Scientist: The target is a TraR/DksA family transcriptional regulator from Hydrogenimonas. Its site is largely helical, mixing hydrophobic and charged side chains, and the binder is a 90-residue minibinder.

Target sequence: MAEMDLEYYKKRLLEEKERILKSMEAISDEMAVISAEDEIDDIEDMAELKIDNDRDKEVLRILVQQLKDVNDALRKIETGQYGIDEKTGEPIPEERLRANPAARSAVA

Starting binder: SDKIEELLELIEDAIDDGNLKEAYKYIKKNYSVDEIEELIFVLLDEVDELEAEIEENEDDDDEVEELEEKIVKLFMQMIFLIILIIKKRQ

In silico complex, binder last:
Amino acid sequence: MAEMDLEYYKKRLLEEKERILKSMEAISDEMAVISAEDEIDDIEDMAELKIDNDRDKEVLRILVQQLKDVNDALRKIETGQYGIDEKTGEPIPEERLRANPAARSAVA
Amino acid sequence: SDKIEELLELIEDAIDDGNLKEAYKYIKKNYSVDEIEELIFVLLDEVDELEAEIEENEDDDDEVEELEEKIVKLFMQMIFLIILIIKKRQ
Repeated sequence: MAEMDLEYYKKRLLEEKERILKSMEAISDEMAVISAEDEIDDIEDMAELKIDNDRDKEVLRILVQQLKDVNDALRKIETGQYGIDEKTGEPIPEERLRANPAARSAVA
Repeated sequence: SDKIEELLELIEDAIDDGNLKEAYKYIKKNYSVDEIEELIFVLLDEVDELEAEIEENEDDDDEVEELEEKIVKLFMQMIFLIILIIKKRQ
């Protein structure tokens, strides 16, 4: 069994998390007016947010799923379960993890 | 968990009553980023379940409309929580 450099994959997952959060910020700014840091007057306007744009809903769904995948992978590193297919218990090939550190399964 | 259920109630009440500013301040102070993210994932799971239900009932226009209204509300809740995370990290 190949020994994996977990710090390498942890760093990649943290970098991906930052990219996901930036994308979420961008779509949230597009869909809502967000004002001053600790005073969210525009949040009350969010109660009437227009979530009619099917493309924006789909982008947000993808981003939330990506965030979940990254968080789960980070948790698996902490608990010693990283790199294991979550359904079969088989090792995930490292080439697949190099392409997608948040992969959940040995096969696509 | 009991804490995630409490958070869900706070968000539901805030959106229903229009008290988003007070809910924002309370949640930012009393809940961690991890707890807020956990609820976001729960809400996404619910959206996926409702969308599967829409596919099963696609010929029933009234049921589809009801399910879509629920989905819109879930997205409103997720966006509120996402804004919270972004502001909390700043």

Colleague: Each variant carries swaps in the binder and is compared with the running best, initially that starting design. All structures and outcomes here are computed, not measured, so real binding may differ.

Scientist: Is binding to the target enhanced by the L20Y/M76K variant?

Colleague: No, it's predicted to be essentially unaltered. In the binder's second helix, Tyr20 keeps leucine's contact with target Ile43 and adds Met46 and Ala47. In the fourth helix, Lys76 trades target Ala47 for Leu49 and Ile51. The wider reach brings no net gain.

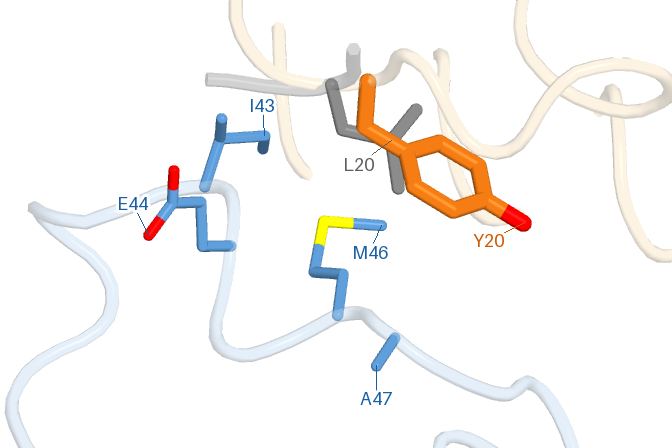
L20Y near target Ile43, Met46 and Ala47, with the old side chain gray, the new one orange and target residues blue. Throughout, dashed lines are the polar contacts of just the one model drawn; some don't hold up in repeat predictions, and the text doesn't count them.

Scientist: Does L44E/E51Q make this a better binder?

Colleague: No, a worse one in the model, and differently docked. Both swaps are in the third helix. Leu44 lies against target Arg61, Val64 and Gln65, whereas Glu44 meets Lys68 and pairs with Arg75, close to the like-charged Asp72. Gln51 gives up a salt bridge to target Arg61. Either swap could be responsible.

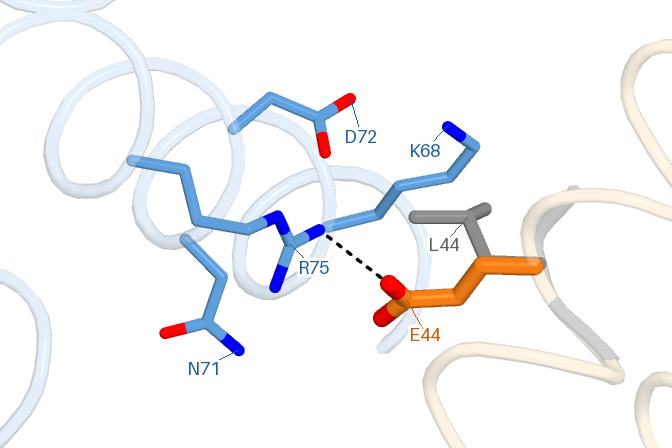
L44E near target Lys68, Asp72 and Arg75, with the old binder laid onto the new pose.

Scientist: Would F41Q strengthen how the binder grips the target?

Colleague: No, the predicted grip weakens greatly. The third helix's Phe41 spans target Val64, Leu67, Lys68 and Asn71, but glutamine keeps only Lys68. Binder Glu37 and Ile40 lose hydrophobic contacts too. A polar amide probably cannot cover that patch as the ring does.

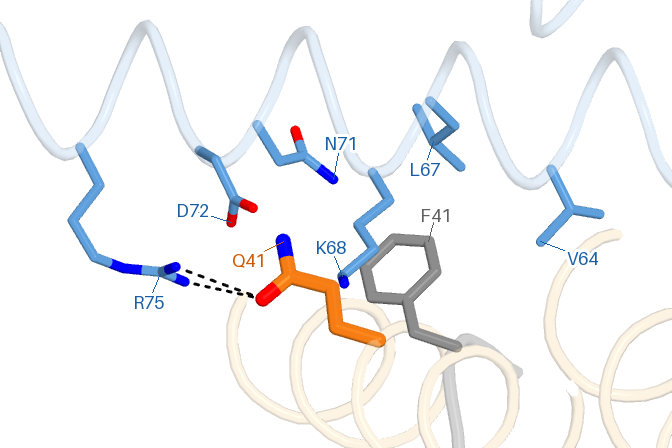
F41Q beside target Val64, Leu67, Lys68 and Asn71.

Scientist: Is binding enhanced by L20I?

Colleague: No, the prediction is essentially unchanged. Isoleucine keeps leucine's contact with target Ile43 and adds Glu44, while binder Tyr24 and Met76 pick up contacts. The two similar side chains seem interchangeable here.

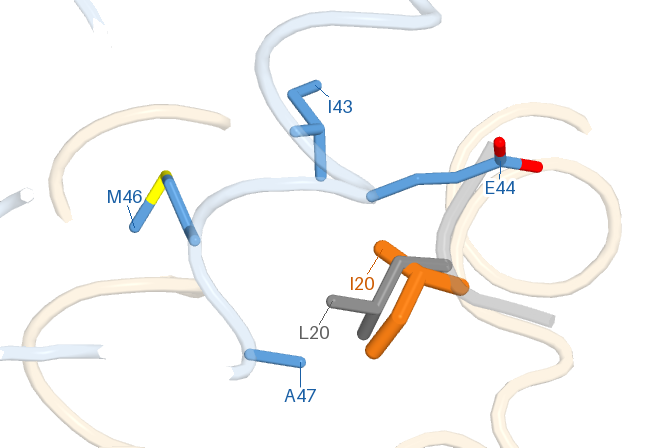
L20I beside target Ile43 and Glu44.

Scientist: Does K21H/F75Q make a better binder?

Colleague: No, a worse one is predicted. In the second helix, His21 settles against target Asp41, which lysine only grazes. In the fourth, Phe75 rests on target Lys57 and Leu60, while Gln75 just brushes Lys57. Losing the ring is the likelier cause, though the swaps aren't separated.

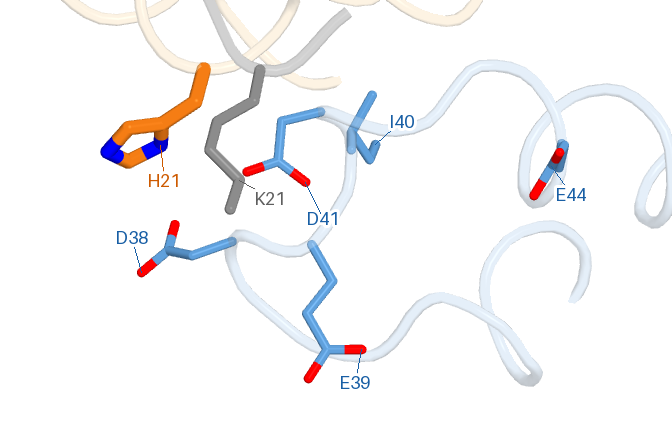
K21H near target Ile40 and Asp41.

Scientist: Would D16A/L20Y strengthen the grip?

Colleague: No, modelled binding stays roughly where it was. Position 16, in the first helix, has no lasting target contact with either side chain. Tyr20 keeps target Ile43 and adds Ala47, again without benefit.

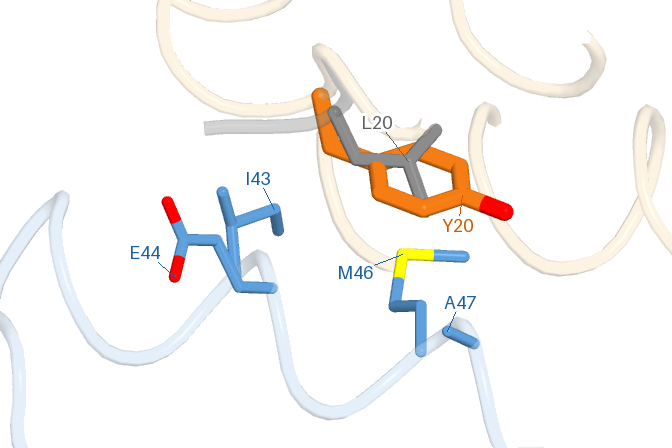
L20Y near target Ile43 and Ala47.

Scientist: Is binding enhanced by I79A?

Colleague: No, it's expected to be essentially unaltered. The fourth helix's Ile79 nestles against target Met31, Met46 and Leu60, while alanine only skims Ser28, Met31 and Leu49. New contacts may compensate, including binder Phe80 with target Met46 and binder Ile86 with target Leu21.

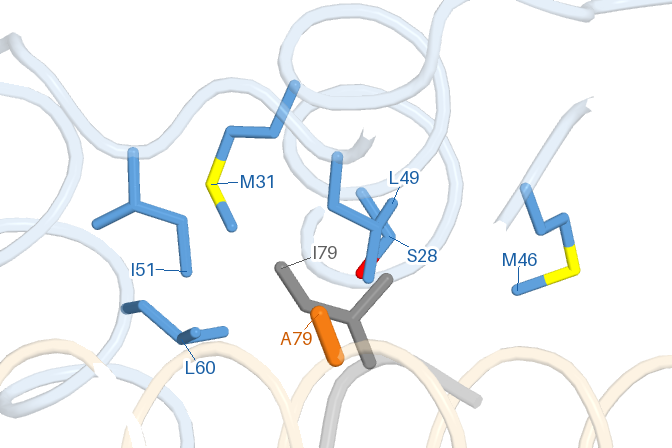
I79A among target Ser28, Met31, Met46, Leu49 and Leu60.

Scientist: Does L44V/F80W make a better binder?

Colleague: No, it's no different in the model. Val44 keeps target Val64 but lets go of Arg61 and Gln65. In the fourth helix, Trp80 leans on target Ile43, which phenylalanine hardly reaches. A smaller hydrophobic residue seems tolerable at 44, unless the swaps offset each other.

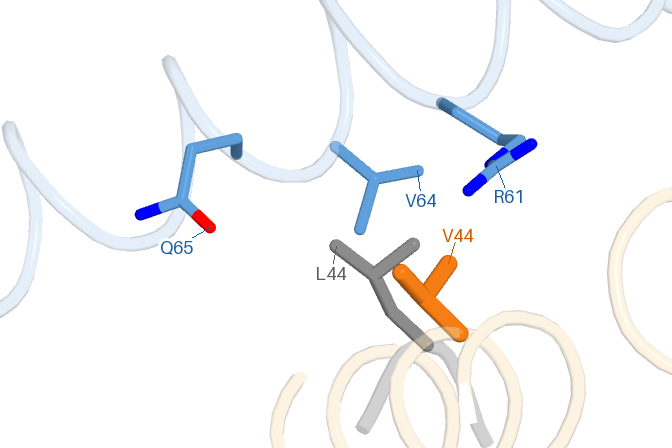
L44V near target Arg61, Val64 and Gln65.

Scientist: Would E37W/L44W strengthen the grip?

Colleague: No, the predicted grip weakens. In the third helix, Trp37 still touches target Lys17 and Leu67 but forfeits glutamate's salt bridge to Lys17 and hydrogen bond to Asn71. Trp44 covers target Val64, Leu67 and Lys68, leaving Arg61 and Gln65. The binder moves and its Phe41 loses target Val64 and Leu67, suggesting crowding.

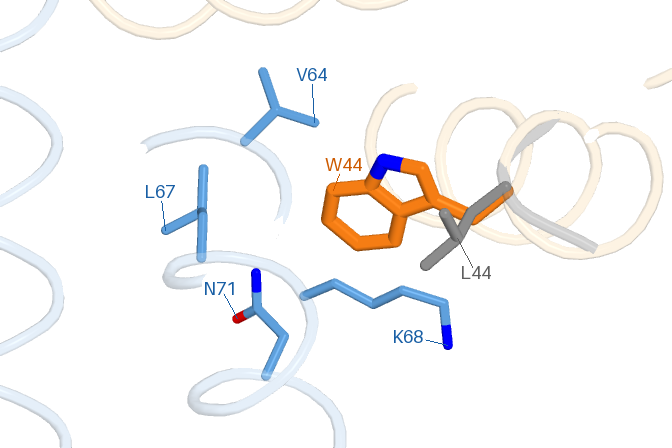
L44W near target Val64, Leu67 and Lys68, with the old binder laid onto the new pose.

Scientist: Is binding enhanced by Y24H/L44E?

Colleague: No, it's predicted to be greatly diminished, with a different docking. The second helix's Tyr24 grazes target Glu37 and Ile40, while histidine makes no consistent contact. Glu44 abandons leucine's partners for target Lys68. Both variants with Glu44 dock differently, hinting that acid suits this spot poorly, though neither isolates it.

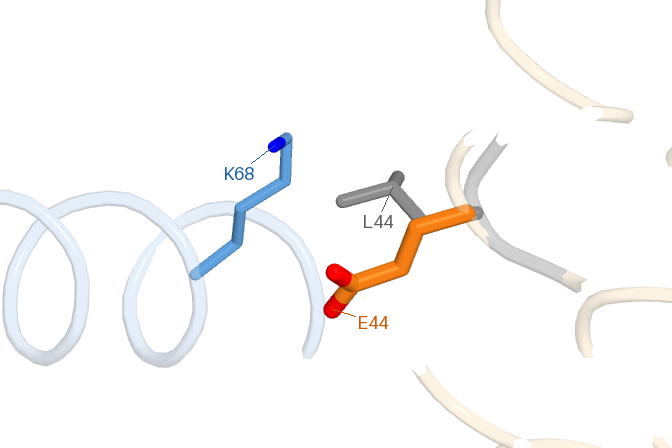
L44E beside target Lys68, with the old binder laid onto the new pose.

Scientist: Does K28R/E37A make a better binder?

Colleague: No, a far worse one by prediction. Position 28, in the second helix, stays clear of the target either way. Ala37 touches target Lys68 in place of Lys17, Leu67 and Asn71. The binder slides, and its Glu51 loses the bridge to target Arg61. Removing Glu37 is the more plausible cause.

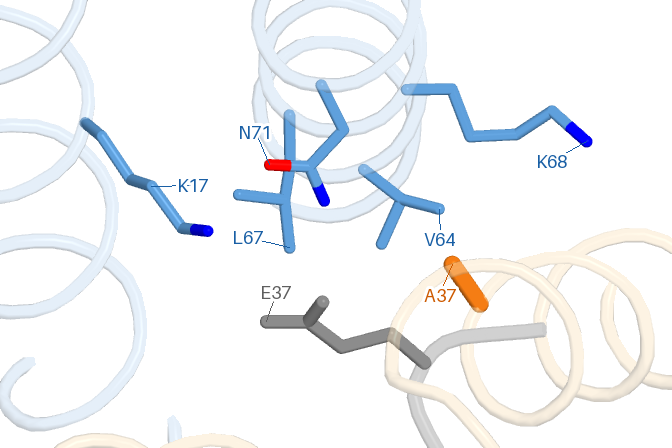
E37A near target Lys17, Leu67, Lys68 and Asn71.

Scientist: Would L20Y/R89G strengthen the grip?

Colleague: Yes, it strengthens predicted binding and becomes the running best. Tyr20 keeps target Ile43 and adds Glu44. Near the fourth helix's end, Gly89 sheds arginine's salt bridge to target Glu18 and only brushes Leu21. The binder resettles: its Asp34 pairs with target Arg75, despite nearby Asp72, and its Glu37 leaves target Lys17, Leu67 and Asn71 for Val64. Earlier Tyr20 variants gain nothing, so Gly89 may permit this arrangement, but it's never tested alone.

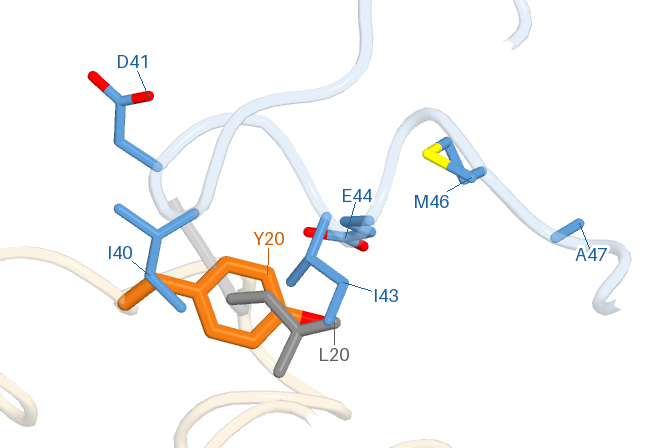
L20Y near target Ile43 and Glu44.

Scientist: Is binding enhanced by F75T on that new background?

Colleague: No, it's predicted to be greatly diminished. In the running best, Phe75 lies among target Ile51, Asn53, Asp56, Lys57 and Leu60. Threonine is presumably too small to fill that space, but the variant has no reliable placement, so its contacts are uncertain.

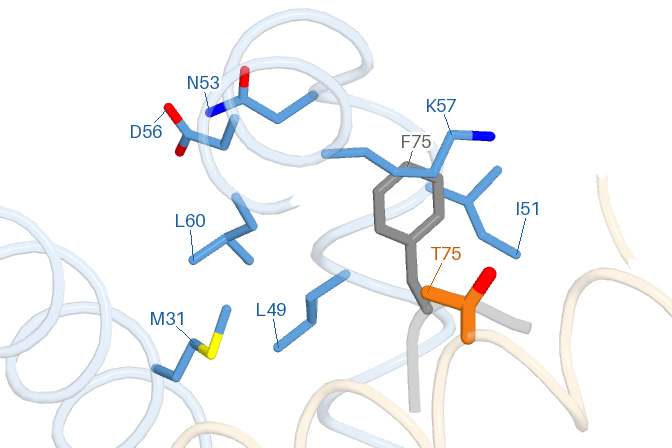
F75T near target Ile51, Asn53, Asp56, Lys57 and Leu60.

Scientist: Does I85Y make a better binder?

Colleague: No, the model makes it worse. The fourth helix's Ile85 touches target Met24, whereas tyrosine reaches Leu21 and Leu67. Binder Asp34 loses target Arg75, and binder Glu37 returns to target Asn71. The larger ring may push the binder back toward its earlier position.

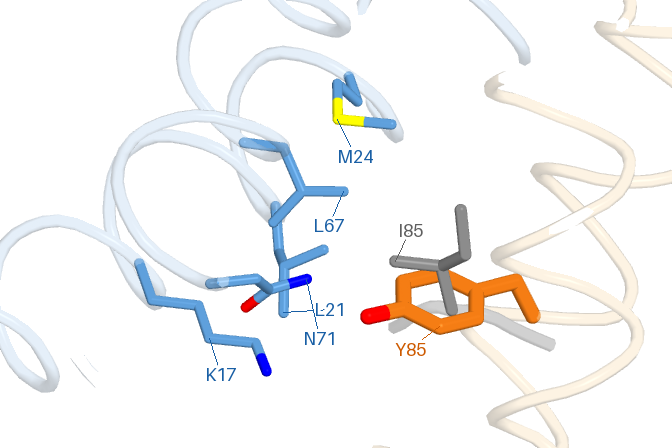
I85Y near target Leu21, Met24 and Leu67.

Scientist: Would F80L strengthen the grip?

Colleague: Yes, predicted binding strengthens, and this becomes the running best, keeping Tyr20 and Gly89. Phe80 has no lasting target contact at this stage, but Leu80 meets target Ile43, while binder Tyr20 lets go of target Glu44. Leucine may fit more comfortably, although Trp80 also reaches that isoleucine without a gain, so contact alone isn't the explanation.

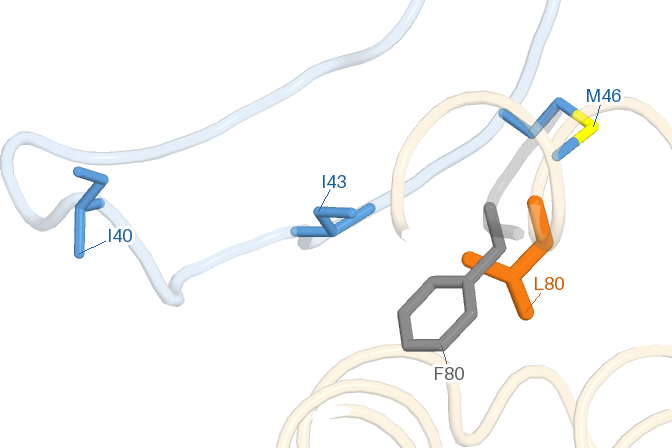
F80L near target Ile40, Ile43 and Met46.

Scientist: Is binding enhanced by I79L/I86L?

Colleague: No, it's expected to be greatly diminished. Leu79 keeps target Met46 but trades Met31 and Ala32 for Ser28. Further along the fourth helix, Leu86 adds target Leu21 to Met24 and Glu25. Binder Lys21 loses its salt bridge to target Asp42 and backbone hydrogen bond to Ile43. Since alanine is tolerated at 79 earlier, the contacts don't settle which swap matters.

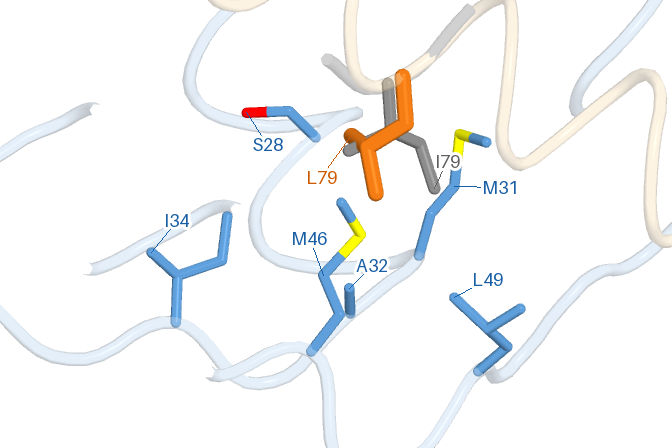
I79L among target Ser28, Met31, Ala32 and Met46.

Scientist: Does E58P make a better binder?

Colleague: No, it's no different by prediction. Position 58 sits in a binder loop, and neither side chain engages the target. The loop apparently accommodates proline's rigidity.

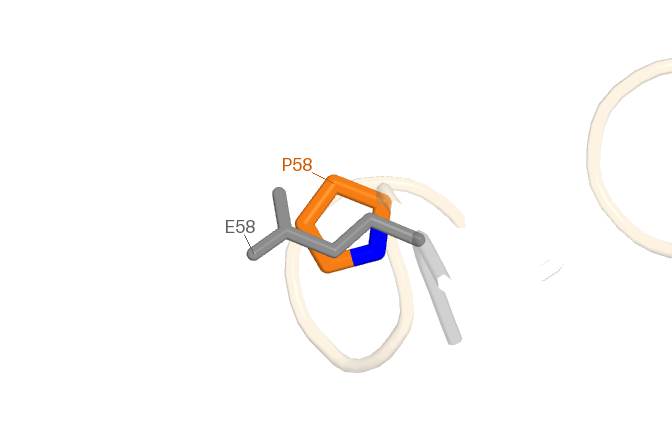
E58P, with no target residue close enough to be drawn.

Scientist: Would E37D strengthen the grip?

Colleague: No, the predicted grip weakens greatly, and the model cannot place this variant with confidence. Glu37 now lies along target Val64 and Lys68. Aspartate keeps the charge but is one carbon shorter and less favorable in helices, so reach or helix stability may matter.

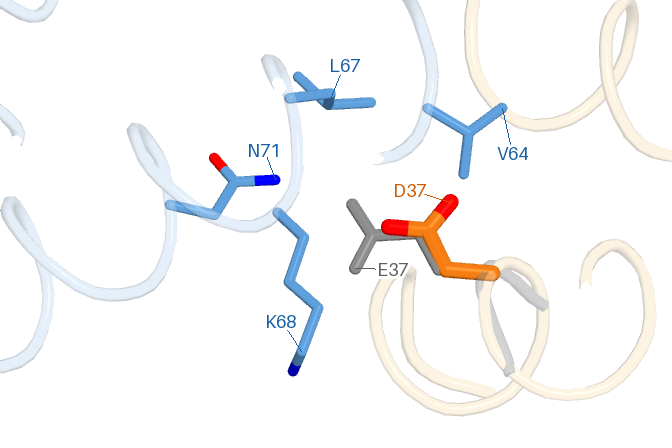
E37D near target Val64 and Lys68, with the variant laid onto the earlier design's pose.

Scientist: Is binding enhanced by F75M/I83M?

Colleague: No, it's greatly diminished in the model. Met75 keeps target Lys57 and Leu60 but loses Ile51, Asn53 and Asp56. In the same helix, Met83 leaves target Ile34 and Ile43 for Ser28. The binder moves, breaking its Lys21 bridge to target Asp42. Flexible methionines may fill these spaces less well, though their effects can't be separated.

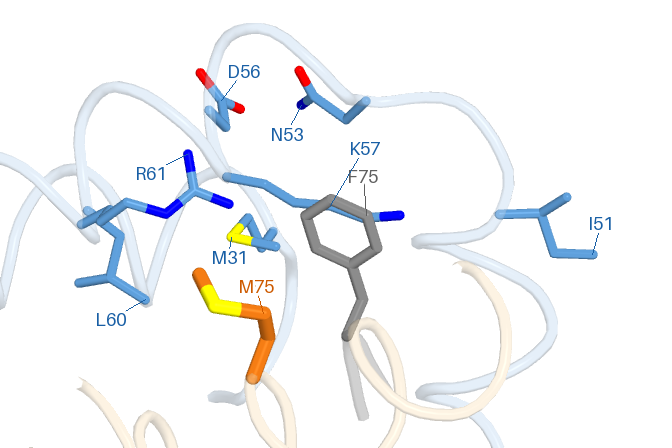
F75M near target Ile51, Asn53, Asp56, Lys57 and Leu60.

Scientist: Which design is best overall?

Colleague: The one carrying L20Y/F80L/R89G. It's predicted to bind far better than the start, with a confidently modelled interface.

Final binder: SDKIEELLELIEDAIDDGNYKEAYKYIKKNYSVDEIEELIFVLLDEVDELEAEIEENEDDDDEVEELEEKIVKLFMQMILLIILIIKKGQ

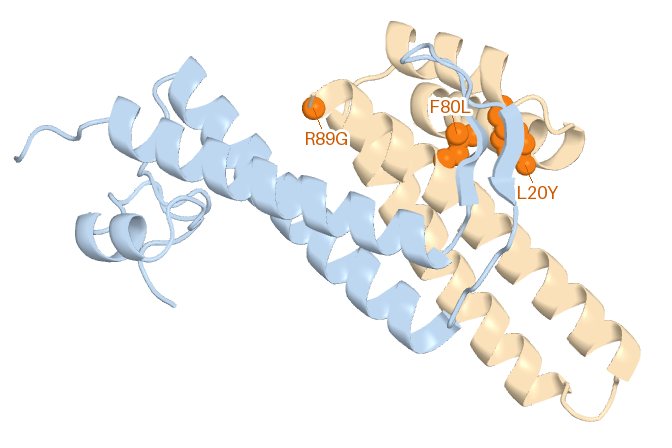
The whole final complex, with the target pale blue, the binder pale orange and side chains that differ from the start as orange spheres.

Scientist: So what does this target want from a binder?

Colleague: The predictions favor hydrophobic faces on the binder's third and fourth helices. They favor aromatic rings at 41, against target Val64, and at 75, between target Ile51, Lys57 and Leu60. Position 37 does best with full-length glutamate, and 44 with a modest hydrophobic side chain. Leu80 and Ile83 meet target Ile43, as does Tyr20, while binder Ile82, Ile85 and Ile86 cover target Met24. Gly89 is favored together with Tyr20.

Around these, the final model pairs opposite charges, mostly untested individually. Binder Asp45, Asp48 and Glu51 face target Lys57 or Arg61, and binder Asp34 meets target Arg75. Binder Lys21 and Lys28 pair with target Asp42 and Asp41.

The predictions argue against giving up either ring, shortening Glu37 or putting tyrosine at 85. On evidence from paired swaps only, they also disfavor acid at 44, tryptophans at 37 and 44, and leucines at 79 and 86.